# A helical minibinder for an archaeal cytidylate kinase

A valine ends the chain of this cytidylate kinase family protein from Candidatus Parvarchaeota, offering both a greasy side chain and backbone oxygens that can accept hydrogen bonds. Nearby lie two phenylalanines and several acidic residues.

Target sequence: MIITVSGITASGKTTLAKGLADELNLEYISGSSKLKALLPVKTFNSWESKDGMKMIHLRLKNPVFDKKLDLALLRTIRKSDNIVVDSWTIPWLLKSNDNILKIYVKAPIDVRARRVSVRDNIPYKSALEITKKKDLLTAGVYKKLYKIDVAKDLAPFDLVIDSSKLDKDNLRDLCVDFIFKFFKV

Starting binder, 71 residues: GEEEEVREIEAFVDEAIAAAEAGNPRAAFKAVLNQMFKTDQDTEAYDRLREAVHRIYGIDREVERERRAAQ

All structures and effects described here come from computation, and none has been confirmed by experiment.

The binder's helix 2 lies along target residues D22 to L26. Its helix 3 follows the target helix bearing D169, D173 and F180, and meets the terminal V185. Each step modifies the running best. Substitutions always refer to the binder.

## Helix 2 and its neighbours

What does F37Y, an added hydroxyl on helix 2, do? It is expected to help. The ring still packs against target M1, L26 and N82, and now also hydrogen-bonds to the backbone of L24, which probably explains the gain. Y37 is carried forward.

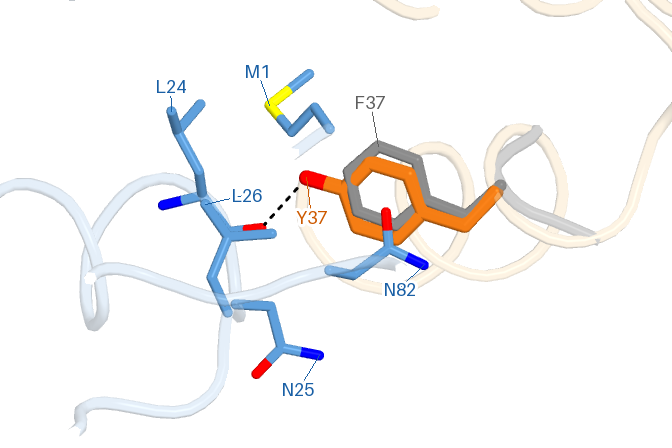
F37Y with target M1, L24, N25, L26 and N82; close-ups show the old side chain in gray, the new in orange and target residues in blue. In every panel, a dashed line is a polar contact in that particular model; some don't hold up in repeat predictions, and the text doesn't count them.

How does Y37E/R50G/R61K/R68K fare? It is predicted to bind far worse, and no reliable complex emerges. Glutamate replaces the ring beside target L26 with a charge, while glycine removes the side chain resting on V185. Either could be costly, but the lysines may contribute too.

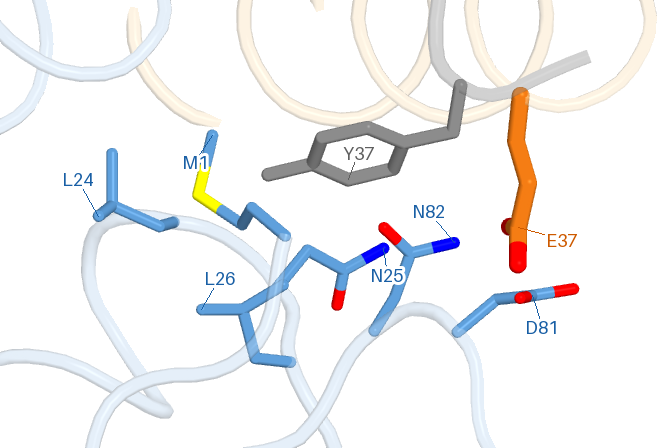
Y37E overlaid on the earlier pose, near target L24, L26 and N82.

And F29Y/L33A/Y46W/R50K? The predicted effect is strongly negative, with the binder's placement uncertain. Binder F29 lay against target F180, and L33 against L24. Making one more polar and shortening the other may weaken this hydrophobic patch, though neither is tested alone.

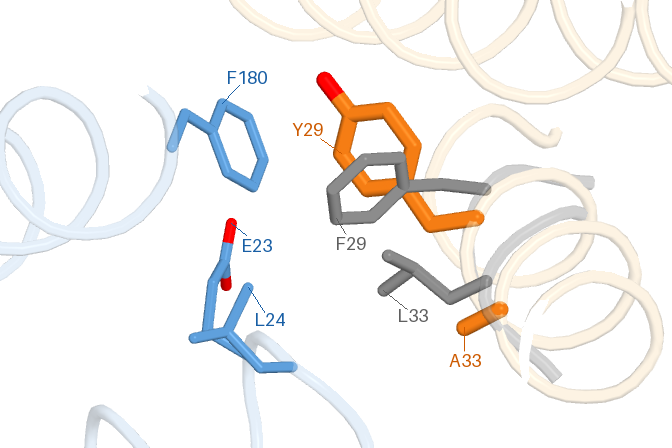
F29Y/L33A overlaid on the earlier pose, with target E23, L24 and F180.

## Helix 3 and the target's C-terminus

What follows from F29I/V53I/D60S/R68F? The set is expected to hurt. I53 keeps the contact with target F180, but I29 loses it and only grazes E23. S60 no longer puts an acid beside E23, while F68 gives up the salt bridge to D169. The losses seem to outweigh that relief and some new polar contacts elsewhere.

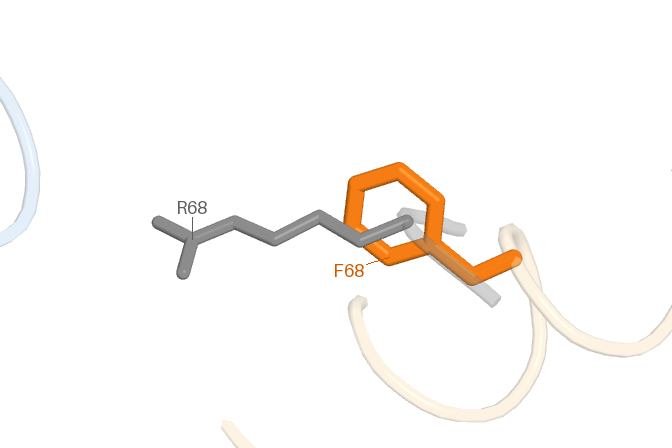
R68F, with the old binder overlaid on the new pose and no target residue close enough to draw.

Where does R26E/Y37L/Y46F/R50E lead? It is predicted to destabilize the complex severely, leaving no dependable arrangement to inspect. Binder R26 had paired with target E23, so a glutamate there may be repelled. Leucine also cannot make Y37's hydrogen bond, and E50 would bring negative charge toward the target's terminus.

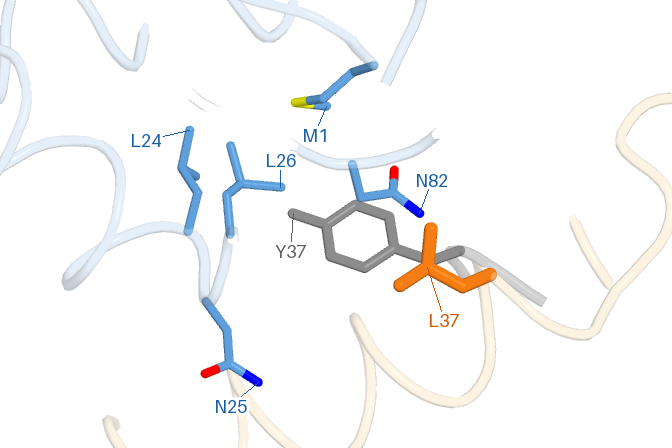
Y37L overlaid on the earlier pose, near target M1, L24 and L26.

What about R50W alone, on helix 3? The predicted effect is large and negative. Tryptophan packs against target F180, F183 and K184 instead of V185. Binder M36 loses its contact with V185 too, and H54 and Q41 lose hydrogen bonds to the target's backbone. The bulky ring apparently disrupts the hold on the chain end, so new packing need not mean a better fit.

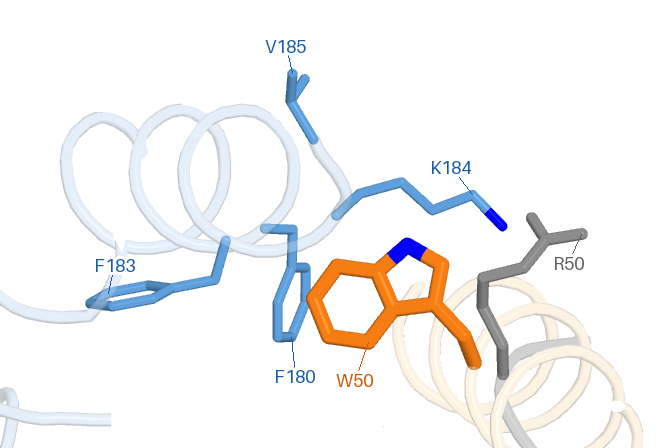
R50W among target F180, F183, K184 and V185.

## The acidic edge and the hydrophobic centre

What comes of E15R/D60Y, on helices 1 and 3? This pair is predicted to stabilize the complex. Binder D60 sat close to the like charge of target E23, whereas tyrosine packs against E23 and hydrogen-bonds to it, although R61 loses its salt bridge there. Position 15 has no lasting target contact either way, so Y60 is the likelier cause, without being isolated. Both are kept.

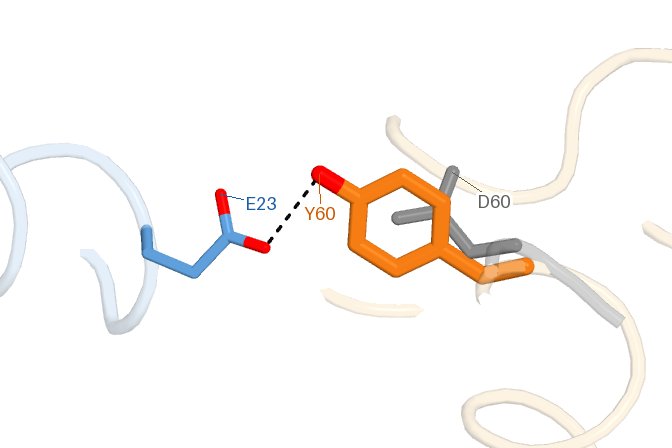
D60Y beside target E23.

How about F29M/Y37F/R50Y/R68A? A much worse binder is predicted, with no trustworthy placement. The set removes the ring touching target L24 and F180, the hydrogen bond from position 37, and R68's salt bridge, now to D173. It also puts an aromatic at 50, perhaps repeating the trouble with tryptophan.

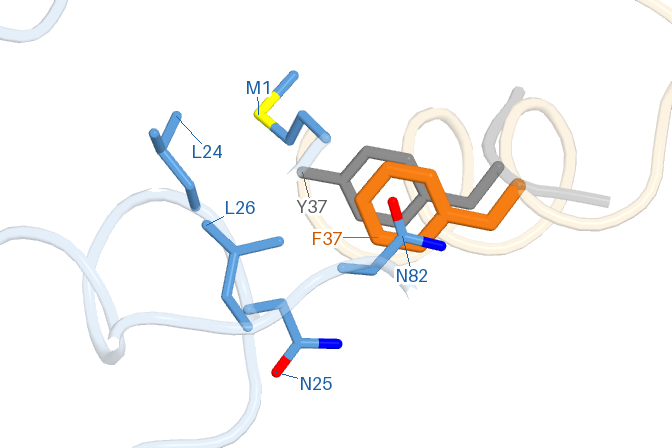
Y37F overlaid on the earlier pose, near target L24, L26 and N82.

What is the effect of R26Q/F29L/R50L/H54Y? It is expected to hurt badly, and the modelled docking becomes unreliable. Glutamine cannot keep R26's salt bridge, now to target D22, and F29 loses its ring. Binder R50 and H54 both held V185, so replacing them together may loosen the terminus.

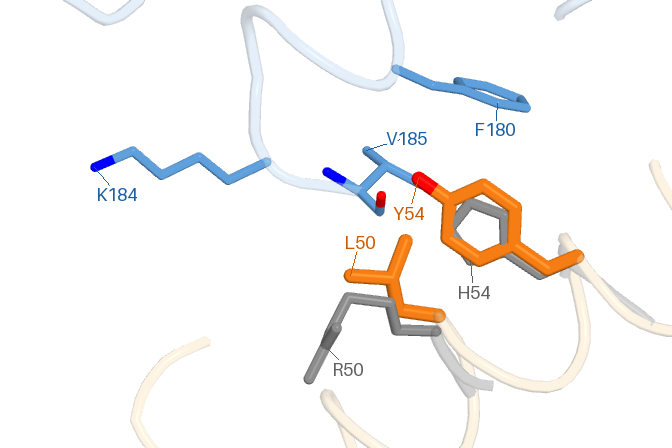
H54Y/R50L overlaid on the earlier pose, with target F180, K184 and V185.

What happens with two smaller side chains on helix 3, V53A/Y57S? The pair is predicted to destabilize the complex greatly, and no convincing fit is found. Both original residues covered target F180, and Y57 also reached V176. Alanine and serine probably leave too little hydrophobic surface to bury them.

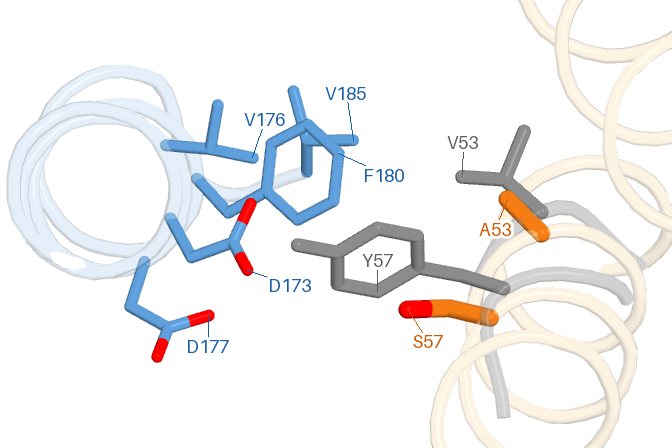
Y57S/V53A with target V176, F180 and V185.

And with K30Q/L33A/Y37F/R68L? The predicted effect is again strongly negative, and the binder's position is in doubt. The salt bridges from K30 to target D22 and from R68 to D173 are no longer possible. Target L24 also stands to lose both its leucine neighbour and the hydrogen bond to its backbone. The blame cannot be divided.

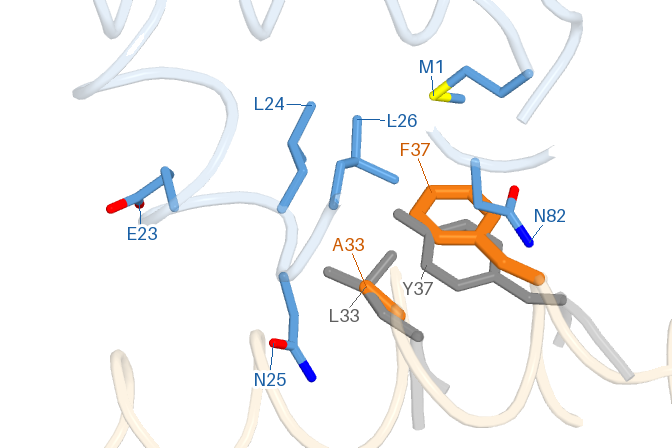
Y37F/L33A with target L24, L26 and N82.

What do the helix 3 substitutions V53F/Y60R bring? The variant is predicted to bind far worse. Its new contacts look attractive: F53 touches target F180 and V185, and R60 forms a salt bridge with E23. Yet binder M36 and H54 stop packing on V185, and the tyrosine's packing on E23 is gone. Crowding by F53 is one plausible explanation.

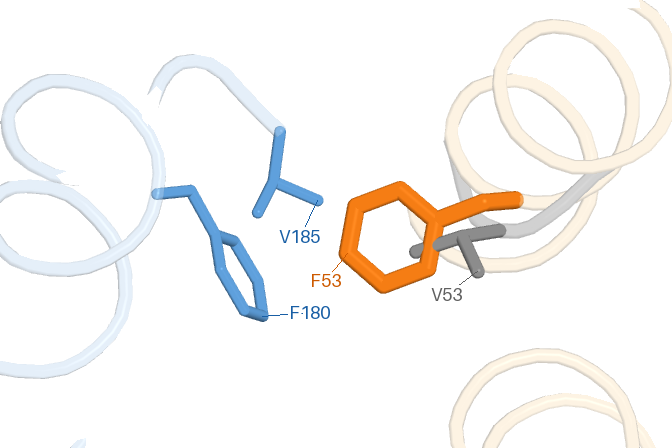
V53F beside target F180 and V185.

What of A11R/M36L/Q41K/V53L, spread across the binder? These are expected to help, and all four join the running best. L36 packs on target V185 as methionine did. L53 only brushes F180 and V185, where valine had packed on F180. K41, in a loop, grazes F183, and R11 makes no lasting contact. The contacts do not explain the gain.

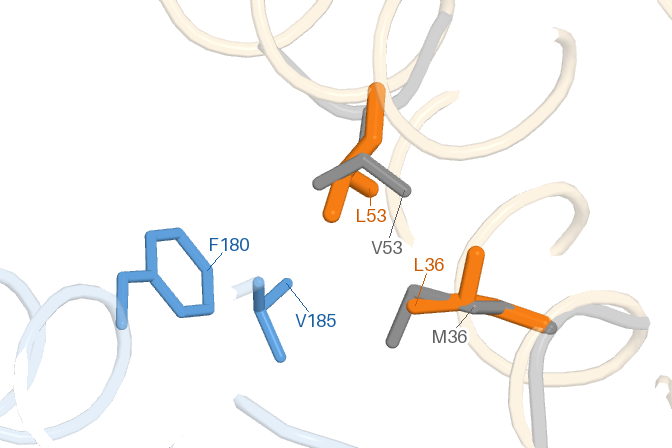
V53L/M36L near target F180 and V185.

## Along the length of helix 3

What does reversing a charge with R68D do? It is expected to hurt. The arginine packed on target D169, hydrogen-bonded to N170 and paired with D173, despite the nearby positive R172. Aspartate holds none of these contacts, presumably being too short and wrongly charged for this mostly acidic patch.

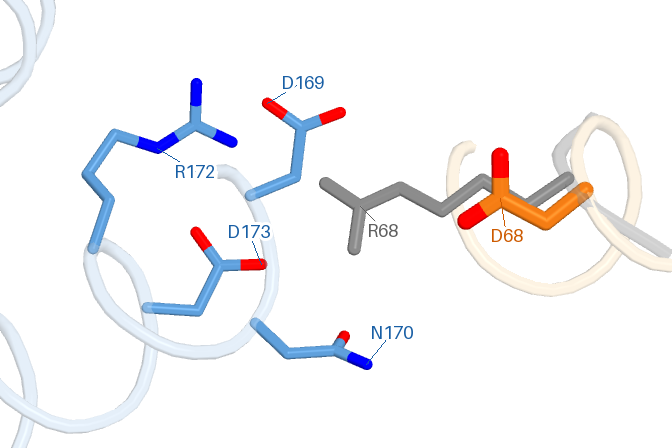
R68D with target D169, N170, R172 and D173.

How does L33F/K41F/R50M/Y57D turn out? Much worse binding is predicted, without a credible docked structure. Aspartate would replace the ring covering target V176 and F180 with a negative charge near D177. Methionine also cannot make the hydrogen bond R50 now donates to the backbone of K184. The two new phenylalanines may play a part as well.

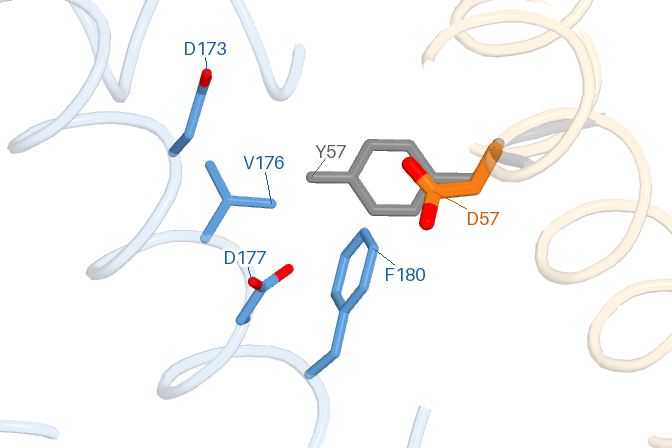
Y57D overlaid on the earlier pose, with target V176, D177 and F180.

And Y46L, early in helix 3? The predicted effect is negative. Tyrosine only skimmed target K184 and V185, and leucine makes no lasting contact. So light a touch explains little, though the ring may help support the binder's surface around the terminus.

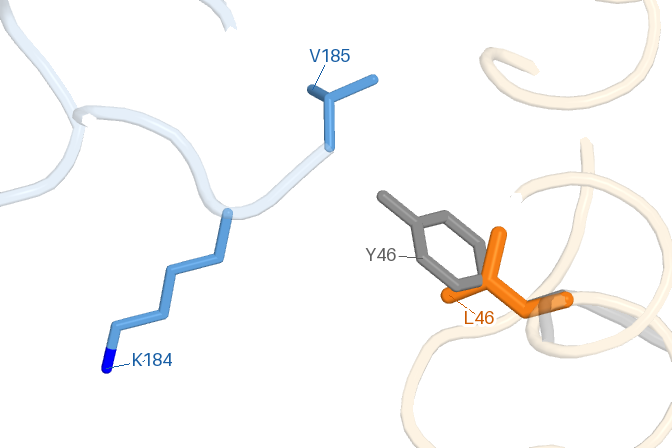
Y46L near target K184 and V185.

What changes with Y60M? It is predicted to destabilize the complex. Methionine hardly reaches target E23 and cannot replace the hydroxyl's hydrogen bond. Binder R26 also loses its salt bridge to D22, and K30 some packing. New contacts near the target's terminus apparently fail to compensate, which supports a real role for Y60.

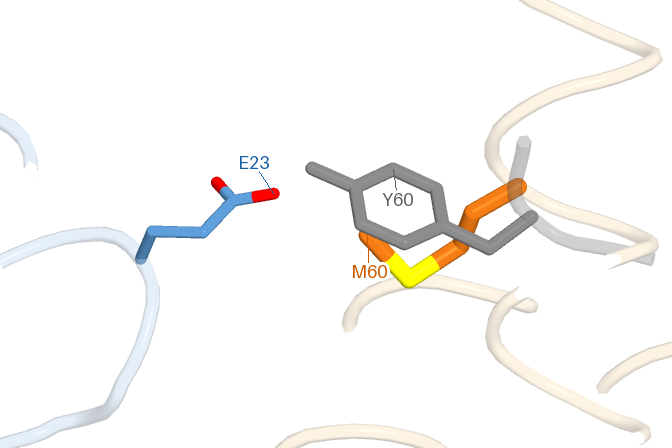
Y60M beside target E23.

What does removing a hydroxyl with Y57F do? The predicted effect is about neutral, and the running best keeps its tyrosine. Phenylalanine still packs on target V176 and F180 but drops the hydrogen bond to D177. Elsewhere, binder R61 gains a hydrogen bond and R68 loses one. At this position the ring seems to matter more than the hydroxyl.

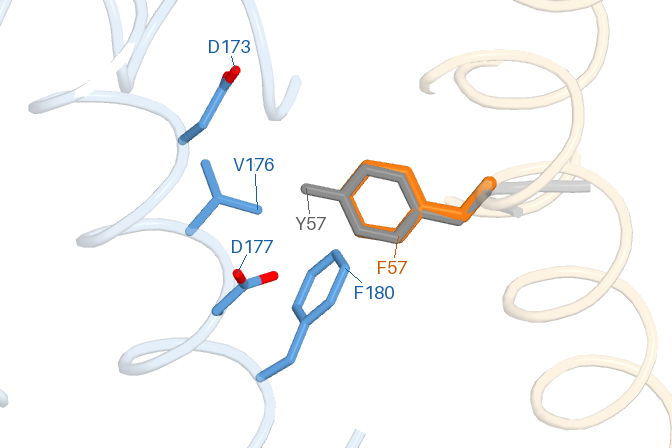
Y57F with target D173, V176, D177 and F180.

## What this target wants

The best design overall carries A11R/E15R/M36L/F37Y/Q41K/V53L/D60Y. It is predicted to bind far better than the starting binder, with a confidently modelled interface.

Final sequence: GEEEEVREIERFVDRAIAAAEAGNPRAAFKAVLNQLYKTDKDTEAYDRLREALHRIYGIYREVERERRAAQ

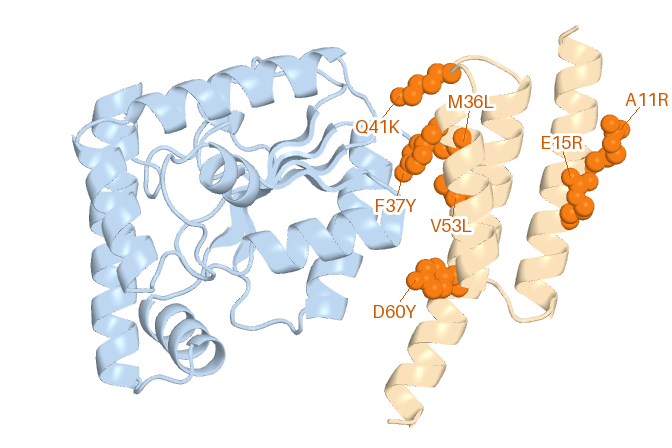
The final complex, with the target in pale blue, the binder in pale orange and side chains that differ from the start as orange spheres.

The predictions favor a hydrophobic centre: binder F29 and either tyrosine or phenylalanine at 57 over target F180, L33 against L24, and a medium aliphatic residue at 53. They favor tyrosine at 37 and 60, where ring packing comes with a hydrogen bond, to the L24 backbone and to E23 respectively.

Around the terminal V185, the preferred arrangement is binder L36, R50 and H54, with Y46 at the margin. Basic residues at 26, 30, 61 and 68 complement target D22, E23 and D173. Many of these positions changed only in groups, or not at all, so their individual importance is less certain.

The predictions argue against acids facing the acidic patches, against shrinking 53 and 57 together, and against bulky aromatics at 50 and probably 53, which appear to gain contacts at the expense of the hold on V185.